The target is a PqqD family protein from an unclassified Candidatus Omnitrophota bacterium.

Target sequence: MVTSGFWNRVYRKNSNFIAREIAGEIIIVPIKREAQELSAIYNLSNEVAVRIWKLINGKRTLSEIKEKILQEFDVKEQQLKKDLREFIADLEKVGAVKKK

Starting nanobody, numbered sequentially along the chain: DVQLVESGGGLVQAGGSLGLSCAASGTTSKVYTMGWYRQAPGKQREMVATSSSGGRTNYADSAKGRFTISRDNAKNTVYLQMNSLKPEDTAVYYCNYQVKRPFDSTITYWGQGTQVTVSS

In silico complex, binder last:
């Protein structure tokens, strides 16, 4: 039995958010249905973060995303695992991604 | 979740003064920047002043010498004292709260804004 763990999760982008790429950075903003409350804007200014965002497609597991990042960038796996956990948790907390 | 509540806007004559305040609640970060931005009709939103949790401040050229940002970290509240107001200061004023996260990403929370109108 494969336990349901973080690395087997699949996330998709929330259609209630718009992502715009400007000069190699990505700005993620909510569609303005909740304007009377808080609008959270997530800015991705690092090439690794931008790549992770582009790899989230509703089909790839987080493990598959991690492995693609390790193939494409010179990063240490243990540090990437820690940072990716926080990054995905942040995106989920603001609502930009949803667990599938 | 982080909520921002702005107050202090209104109508004032040129040369007058106004004080704005913005309280942030629900923050999970001890290292954060708060700031004031404004947007006049037909213009892009622009920075007015920012204040880091470590006390560093930054002002737009248009605000220097007339506006003062301050903060109360115990209340998670940022203030903007605006003196010698001019009609060109007329705008919706927004506060924000910025937190840096992994991979140099940034989460920015915005308030809903408060109208400042400076009559001639």
């Amino acid at each position: 039995m494969v336990t349901s763990g973080f690395w087997n999760r699949v996330y998709r982008k929330n259609s209630n958010f718009i992502a715009r790429e400007i000069a190699g950075e990505i700005i993620i903003v909510p569609i303005k249905r909740e304007a009377q409350e808080l609008s959270a804007i997530y800015n991705l200014s690092n090439e690794v973060a931008v790549r992770i965002w582009k790899l989230i497609n509703g089909k790839r597991t987080l493990s598959e995303i991690k492995e693609k990042i390790l193939q494409e960038f010179d990063v240490k796996e243990q540090q990437l695992k820690k940072d990716l956990r926080e990054f995905i948790a942040d995106l989920e907390k603001v609502g930009a991604v949803k667990k599938k | 979740d982080v909520q921002l509540v702005e107050s202090g806007g209104g109508l004032v004559q040129a040369g007058g003064s106004l004080g704005l305040s913005c309280a942030a609640s629900g923050t999970t970060s001890k290292v954060y920047t708060m700031g004031w931005y404004r947007q006049a009709p037909g213009k892009q939103r622009e920075m007015v002043a920012t204040s880091s949790s470590g006390g560093r401040t930054n002002y737009a050229d248009s605000a220097k010498g007339r506006f003062t940002i301050s903060r109360d970290n115990a209340k998670n509240t940022v203030y903007l004292q605006m003196n010698s107001l001019k009609p060109e200061d007329t705008a919706v004023y927004y506060c924000n709260y910025q937190v840096k996260r992994p991979f140099d990403s940034t989460i920015t929370y915005w308030g809903q804004g408060t109208q400042v109108t400076v009559s001639s």

Every structure and every effect on binding here is a computed prediction, not a measurement.

The binder's Thr108, in the CDR3 loop, forms a backbone-to-backbone hydrogen bond with Ile41 in a target strand. How does the T108Q candidate compare in predicted affinity with the template, the best design so far? It falls short, so the starting design stays. The candidate has no reliable modelled pose. Threonine's branched side chain favors an extended backbone, so it may support strand pairing better than glutamine does.

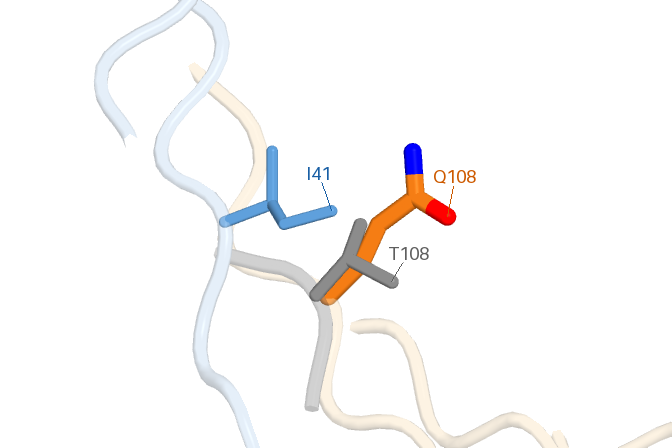
T108Q beside target Ile41, with the old side chain gray, the new one orange and target residues blue. The close-ups each come from a single predicted structure, whose polar contacts are dashed; the description keeps to bonds found in a majority of the models.

In CDR3, Pro102 rests against Asp83 and Glu86 of a target helix, while Thr106 pairs its backbone with the target's Asn43. With P102V and T106I, would you expect a stronger or weaker binder? Stronger, by prediction, and this candidate becomes the template. Val102 keeps proline's contacts and adds the target's Phe87, and Ile106 preserves the backbone bond. The binder's Phe103 loses touch with target Leu80 and Leu84, and its Asp104 gives up a bond to target Ser45. Extra nonpolar contact at 102 or isoleucine's preference for strands could explain the gain, but neither swap is tested alone.

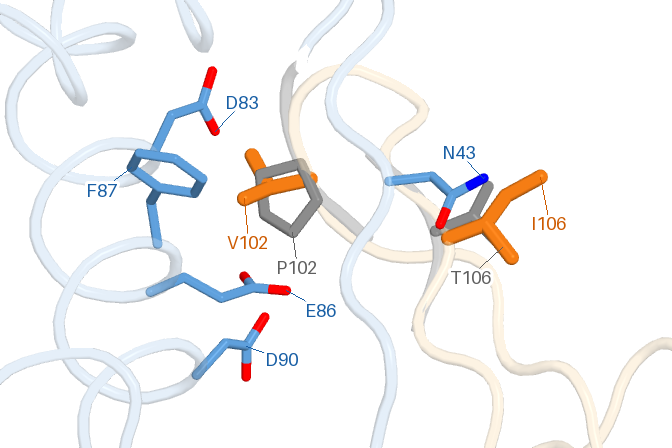
P102V and T106I with target Asn43, Asp83, Glu86, Phe87 and Asp90.

Thr27, in the binder's CDR1, has a hydrogen bond involving the backbone with the target's Lys93. Is T27R expected to enhance or reduce affinity? Neither, and the template is unchanged. Arg27 puts a positive charge near the positive Lys93 in place of that bond. Since this has little predicted effect, the position probably contributes little to the interface.

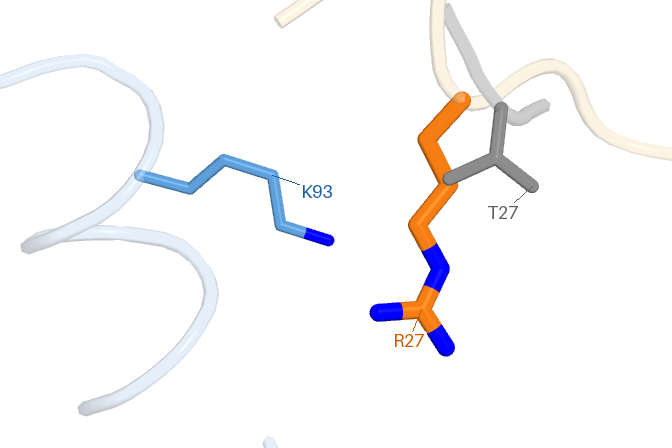
T27R beside target Lys93.

The binder's Phe103 nestles among target Asn46, Val48, Ala49, Ile52, Asp83 and Phe87, and its Tyr109, also in CDR3, lies against target Ala40. Is predicted binding lost with F103M and Y109I? Yes, it declines, and neither swap is kept. Met103 reaches the same residues as phenylalanine, but Ile109 only grazes the target's Ser39. The binder's Asp104 regains its bond to Ser45, while its Arg101 loses a salt bridge to Glu86 and its Val102 leaves Asp83. Flat rings may fit these sites better than aliphatic chains, though the cost cannot be divided between the swaps.

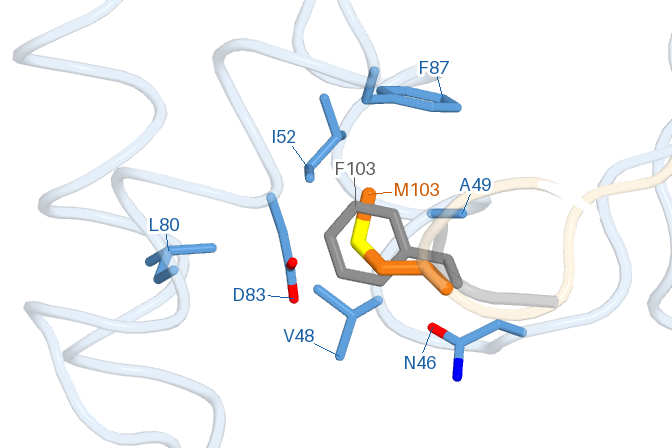
F103M among target Asn46, Val48, Ala49, Ile52, Leu80, Asp83 and Phe87.

Asp104 of CDR3 now only brushes the target's Ser45, and Thr108 still pairs with target Ile41. Would you call the D104S and T108W candidate better, worse or a tie? Far worse, as modelled, so the template stands. Ser104 gains a backbone hydrogen bond with Ser45, and Trp108 keeps the bond to Ile41, so the contacts do not explain the drop. Losing threonine may unsettle the strand, but removing the charge at 104 could also matter.

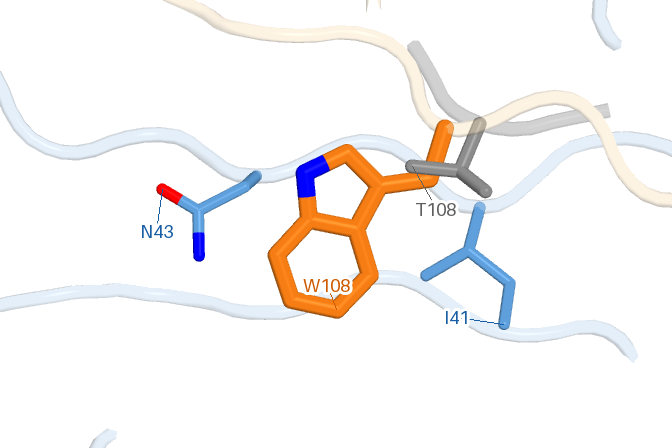
T108W with target Ile41 and Asn43.

The binder's Ile107, in CDR3, lies between Tyr42 on the target's strand and Val94 on its helix. Does I107V strengthen the binder's predicted hold? No, it weakens, and isoleucine stays. Val107 still meets Tyr42 but no longer reaches Val94. Valine is just one carbon smaller, which suggests that this site needs enough nonpolar bulk to span strand and helix.

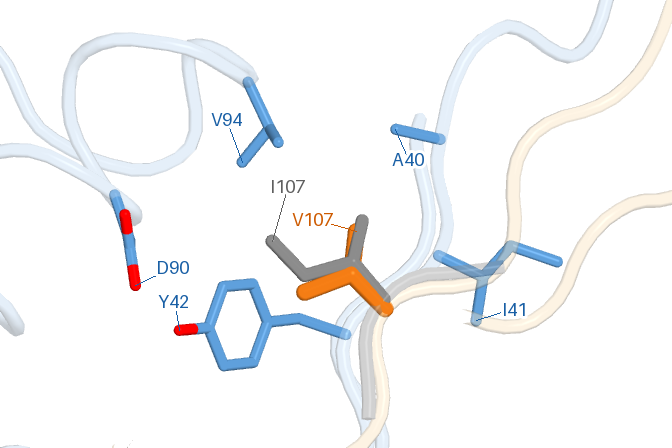
I107V with target Ala40, Ile41, Tyr42, Asp90 and Val94.

The binder's Phe103 fills the largely nonpolar pocket around target Val48, Ile52 and Phe87, and its Ser105, also in CDR3, lies against and hydrogen-bonds to target Tyr42. How does a candidate with F103V and S105T compare with the template? Its predicted affinity falls far short, and it is set aside. No dependable pose emerges. Valine may leave the pocket underfilled and threonine's extra methyl may crowd position 105, but either could be responsible.

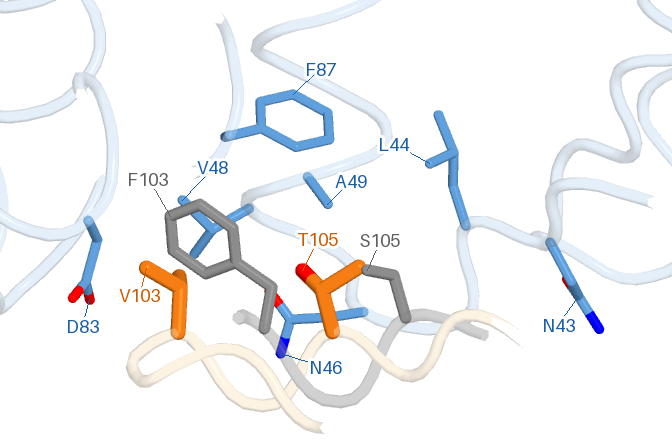
F103V and S105T with target Asn43, Leu44, Asn46, Val48, Ala49, Asp83 and Phe87.

Arg101 of CDR3 forms salt bridges with the target's Glu86 and Asp90 and leans on the latter, while Thr108 pairs with target Ile41. If R101N and T108S are made, is the expected binding stronger or weaker? Much weaker, and the template remains. Asn101 manages a hydrogen bond to Asp90 but no salt bridge, and Ser108 retains the backbone bond. A short, neutral side chain probably suits this acidic patch poorly, though the loss of branching at 108 may share the blame.

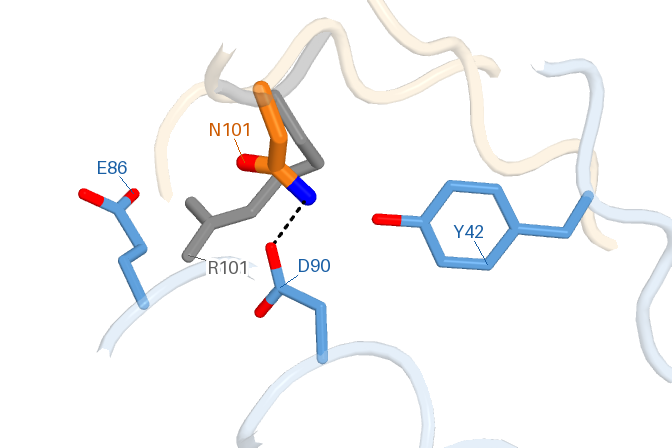
R101N with target Tyr42, Glu86 and Asp90.

The binder's Ser105 touches the target's Tyr42 and shares a hydrogen bond with it. Is S105I expected to raise or lower affinity? To lower it sharply, so serine stays. The candidate cannot be placed on the target with confidence. Isoleucine removes the hydroxyl and adds a branched, bulky group. Crowding is a plausible cause, and would also fit the earlier candidate with threonine here, which kept a hydroxyl.

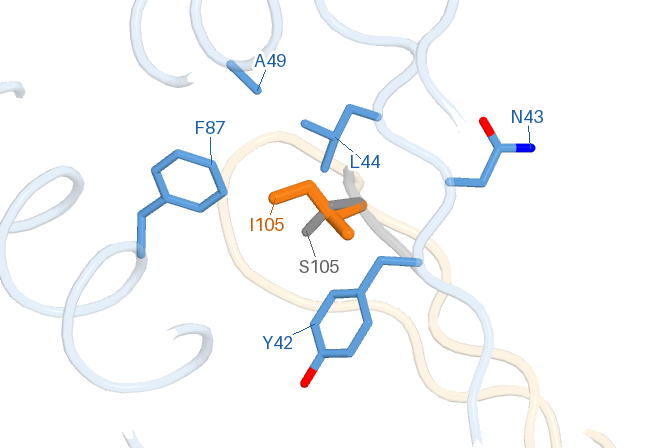
S105I with target Tyr42, Asn43, Leu44, Ala49 and Phe87.

The binder's Ile107 bridges target Tyr42 and Val94. Does I107W cost any predicted binding? No, binding is expected to improve, and this candidate becomes the template. Trp107 lies against the target's Tyr42, Leu44, Asp90 and Leu91. Meanwhile the binder's Arg101 loses its salt bridge to Glu86, and its Ser105 loses both its bond and its packing with Tyr42. The broad indole ring seems to fill the space between strand and helix well enough to outweigh these losses, consistent with the decline seen for the smaller valine.

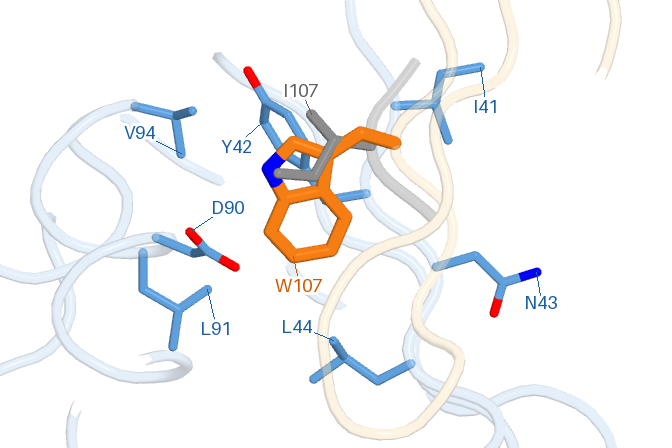
I107W with target Ile41, Tyr42, Asn43, Leu44, Asp90, Leu91 and Val94.

In this template, the binder's Tyr109 covers target Ala40 and Tyr42. Is the Y109R candidate better, worse or a tie? Worse, by prediction, so tyrosine is retained. Arg109 keeps Ala40 but loses Tyr42. Elsewhere in the binder, Arg101 recovers its salt bridge to Glu86, Trp107 trades Leu44 for Val94, and Trp110 meets the target's Leu38. These gains apparently do not make up for replacing a flat ring with a flexible, charged chain on a mostly nonpolar surface.

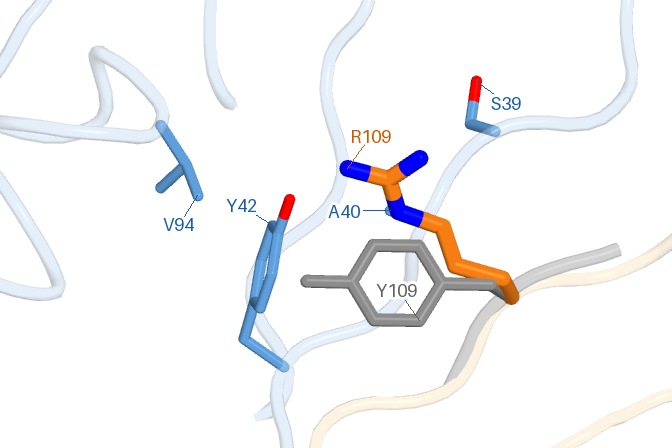
Y109R with target Ser39, Ala40, Tyr42 and Val94.

The binder's Arg101 now has a salt bridge only to target Asp90, and its Ser105 lightly touches target Asn43, Leu44, Ala49 and Phe87. Do R101K and S105A tighten the predicted hold? Yes, and both swaps pass into the new template. Lys101 keeps the salt bridge and also rests against Asp90, while Ala105 just skims Asn43 and Leu44. Lysine may fit more snugly beside the aspartate, and alanine may suit a tight spot where the hydroxyl has already lost its partner. Their separate contributions are unknown.

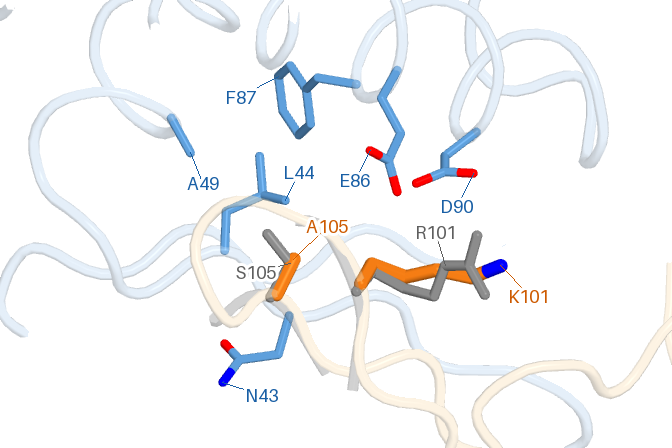
R101K and S105A with target Asn43, Leu44, Ala49, Glu86, Phe87 and Asp90.

The binder's Tyr109 still lies across target Ala40 and Tyr42. How does Y109D compare with the template in predicted affinity? It falls well below, and the swap is dropped. Asp109 makes only faint contact with Ala40, and the binder's Lys101 loses both its salt bridge and its packing with Asp90. The binder's Ala105 gains Tyr42, and its Trp107 exchanges Leu44 for Ala40 and Val94. A short, charged group probably cannot cover this surface. With arginine also faring worse, the lost ring looks like a shared cause.

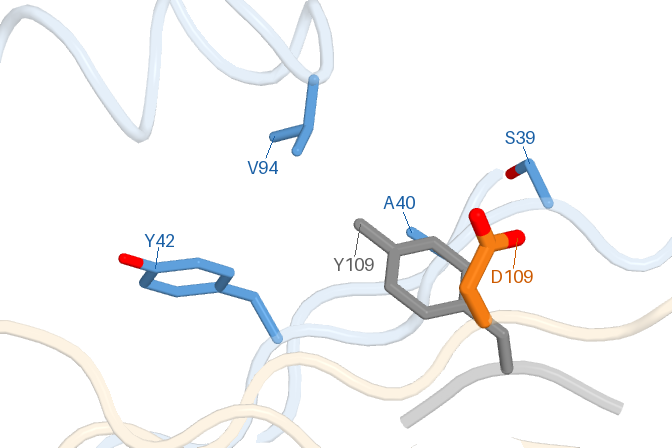
Y109D with target Ser39, Ala40, Tyr42 and Val94.

Thr27 of CDR1 has no lasting target contact in the current template. Would T27S make for a stronger or weaker binder? Neither, as predicted binding is comparable, and threonine stays. Ser27 makes no lasting contact either. Like the arginine result, this suggests a position at the fringe of the interface.

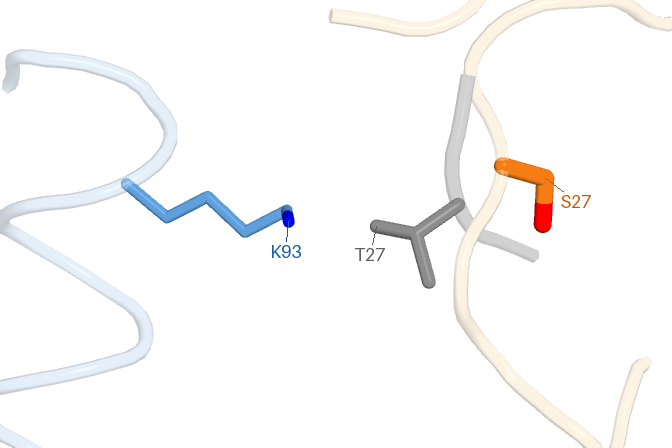
T27S beside target Lys93.

Tyr32, also in the binder's CDR1, makes no consistent contact with the target. Is Y32N expected to enhance or reduce affinity? To enhance it, and this candidate becomes the template. Asn32 makes no consistent contact either, so the contacts do not account for the gain. An indirect effect on the shape of the binder's loops is possible.

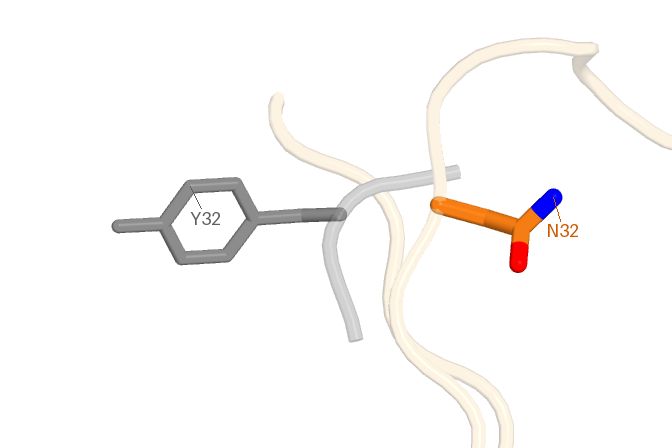
Y32N, with no target residue close enough to be drawn.

The binder's Phe103 remains seated among target Asn46, Val48, Ala49, Ile52, Asp83 and Phe87. Is predicted binding lost with F103H? Yes, it drops steeply, and phenylalanine stays. The candidate has no trustworthy pose. Histidine is aromatic but smaller and more polar, so the pocket seems to need a large hydrophobic group rather than just any ring. That would also fit the declines in the candidates carrying methionine or valine here alongside a second swap.

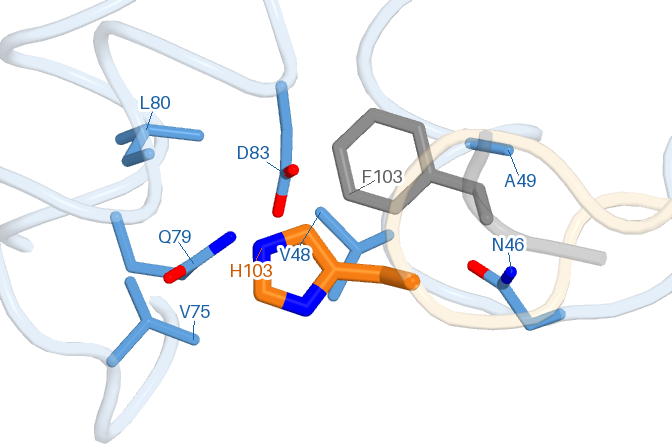
F103H with target Asn46, Val48, Ala49, Val75, Gln79, Leu80 and Asp83.

The best design overall carries Y32N, R101K, P102V, S105A, T106I and I107W. It is predicted to bind far better than the starting nanobody, with a confidently modelled interface.

Final sequence: DVQLVESGGGLVQAGGSLGLSCAASGTTSKVNTMGWYRQAPGKQREMVATSSSGGRTNYADSAKGRFTISRDNAKNTVYLQMNSLKPEDTAVYYCNYQVKKVFDAIWTYWGQGTQVTVSS

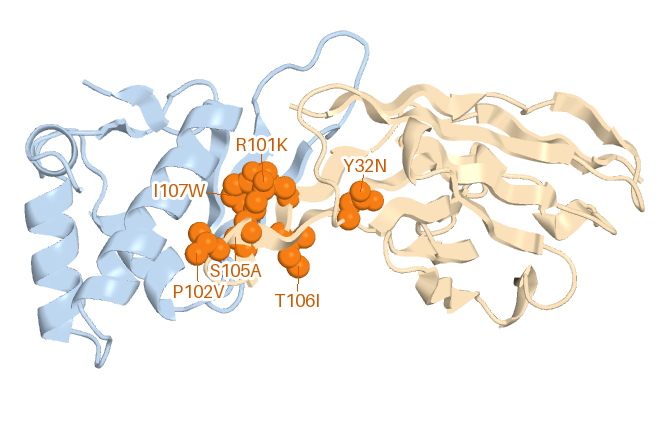
The final complex, with the target pale blue, the binder pale orange and the side chains that differ from the start as orange spheres.

For this target, the predictions favor a CDR3 that pairs along the target's strand and sets hydrophobic side chains against the neighboring helices. The backbones of binder Ile106, Thr108 and framework Trp110 bond to target Asn43, Ile41 and Ser39, respectively. Threonine is the preferred residue at 108, since every candidate replacing it fares worse. In the final model, the binder's Asp1 also bonds to target Tyr42, and its Gln112 meets target Ala35 and Gln36, though neither position is tested.

Among the binder's side chains, the predictions favor phenylalanine at 103 for the pocket around target Val48, Ile52 and Phe87, tryptophan at 107 against target Tyr42, Leu44 and Leu91, and tyrosine at 109 over target Ala40 and Tyr42. With less certainty, because these arrive in paired swaps, they favor valine at 102, isoleucine at 106, a small residue at 105 and lysine at 101. That lysine still rests on target Asp90 in the final model, although its salt bridge is no longer evident. Asparagine at 32 is favored for unclear reasons, and position 27 appears tolerant. The predictions argue against a smaller or polar residue at 103, branched bulk at 105, a shorter side chain at 107 and a charge of either sign at 109.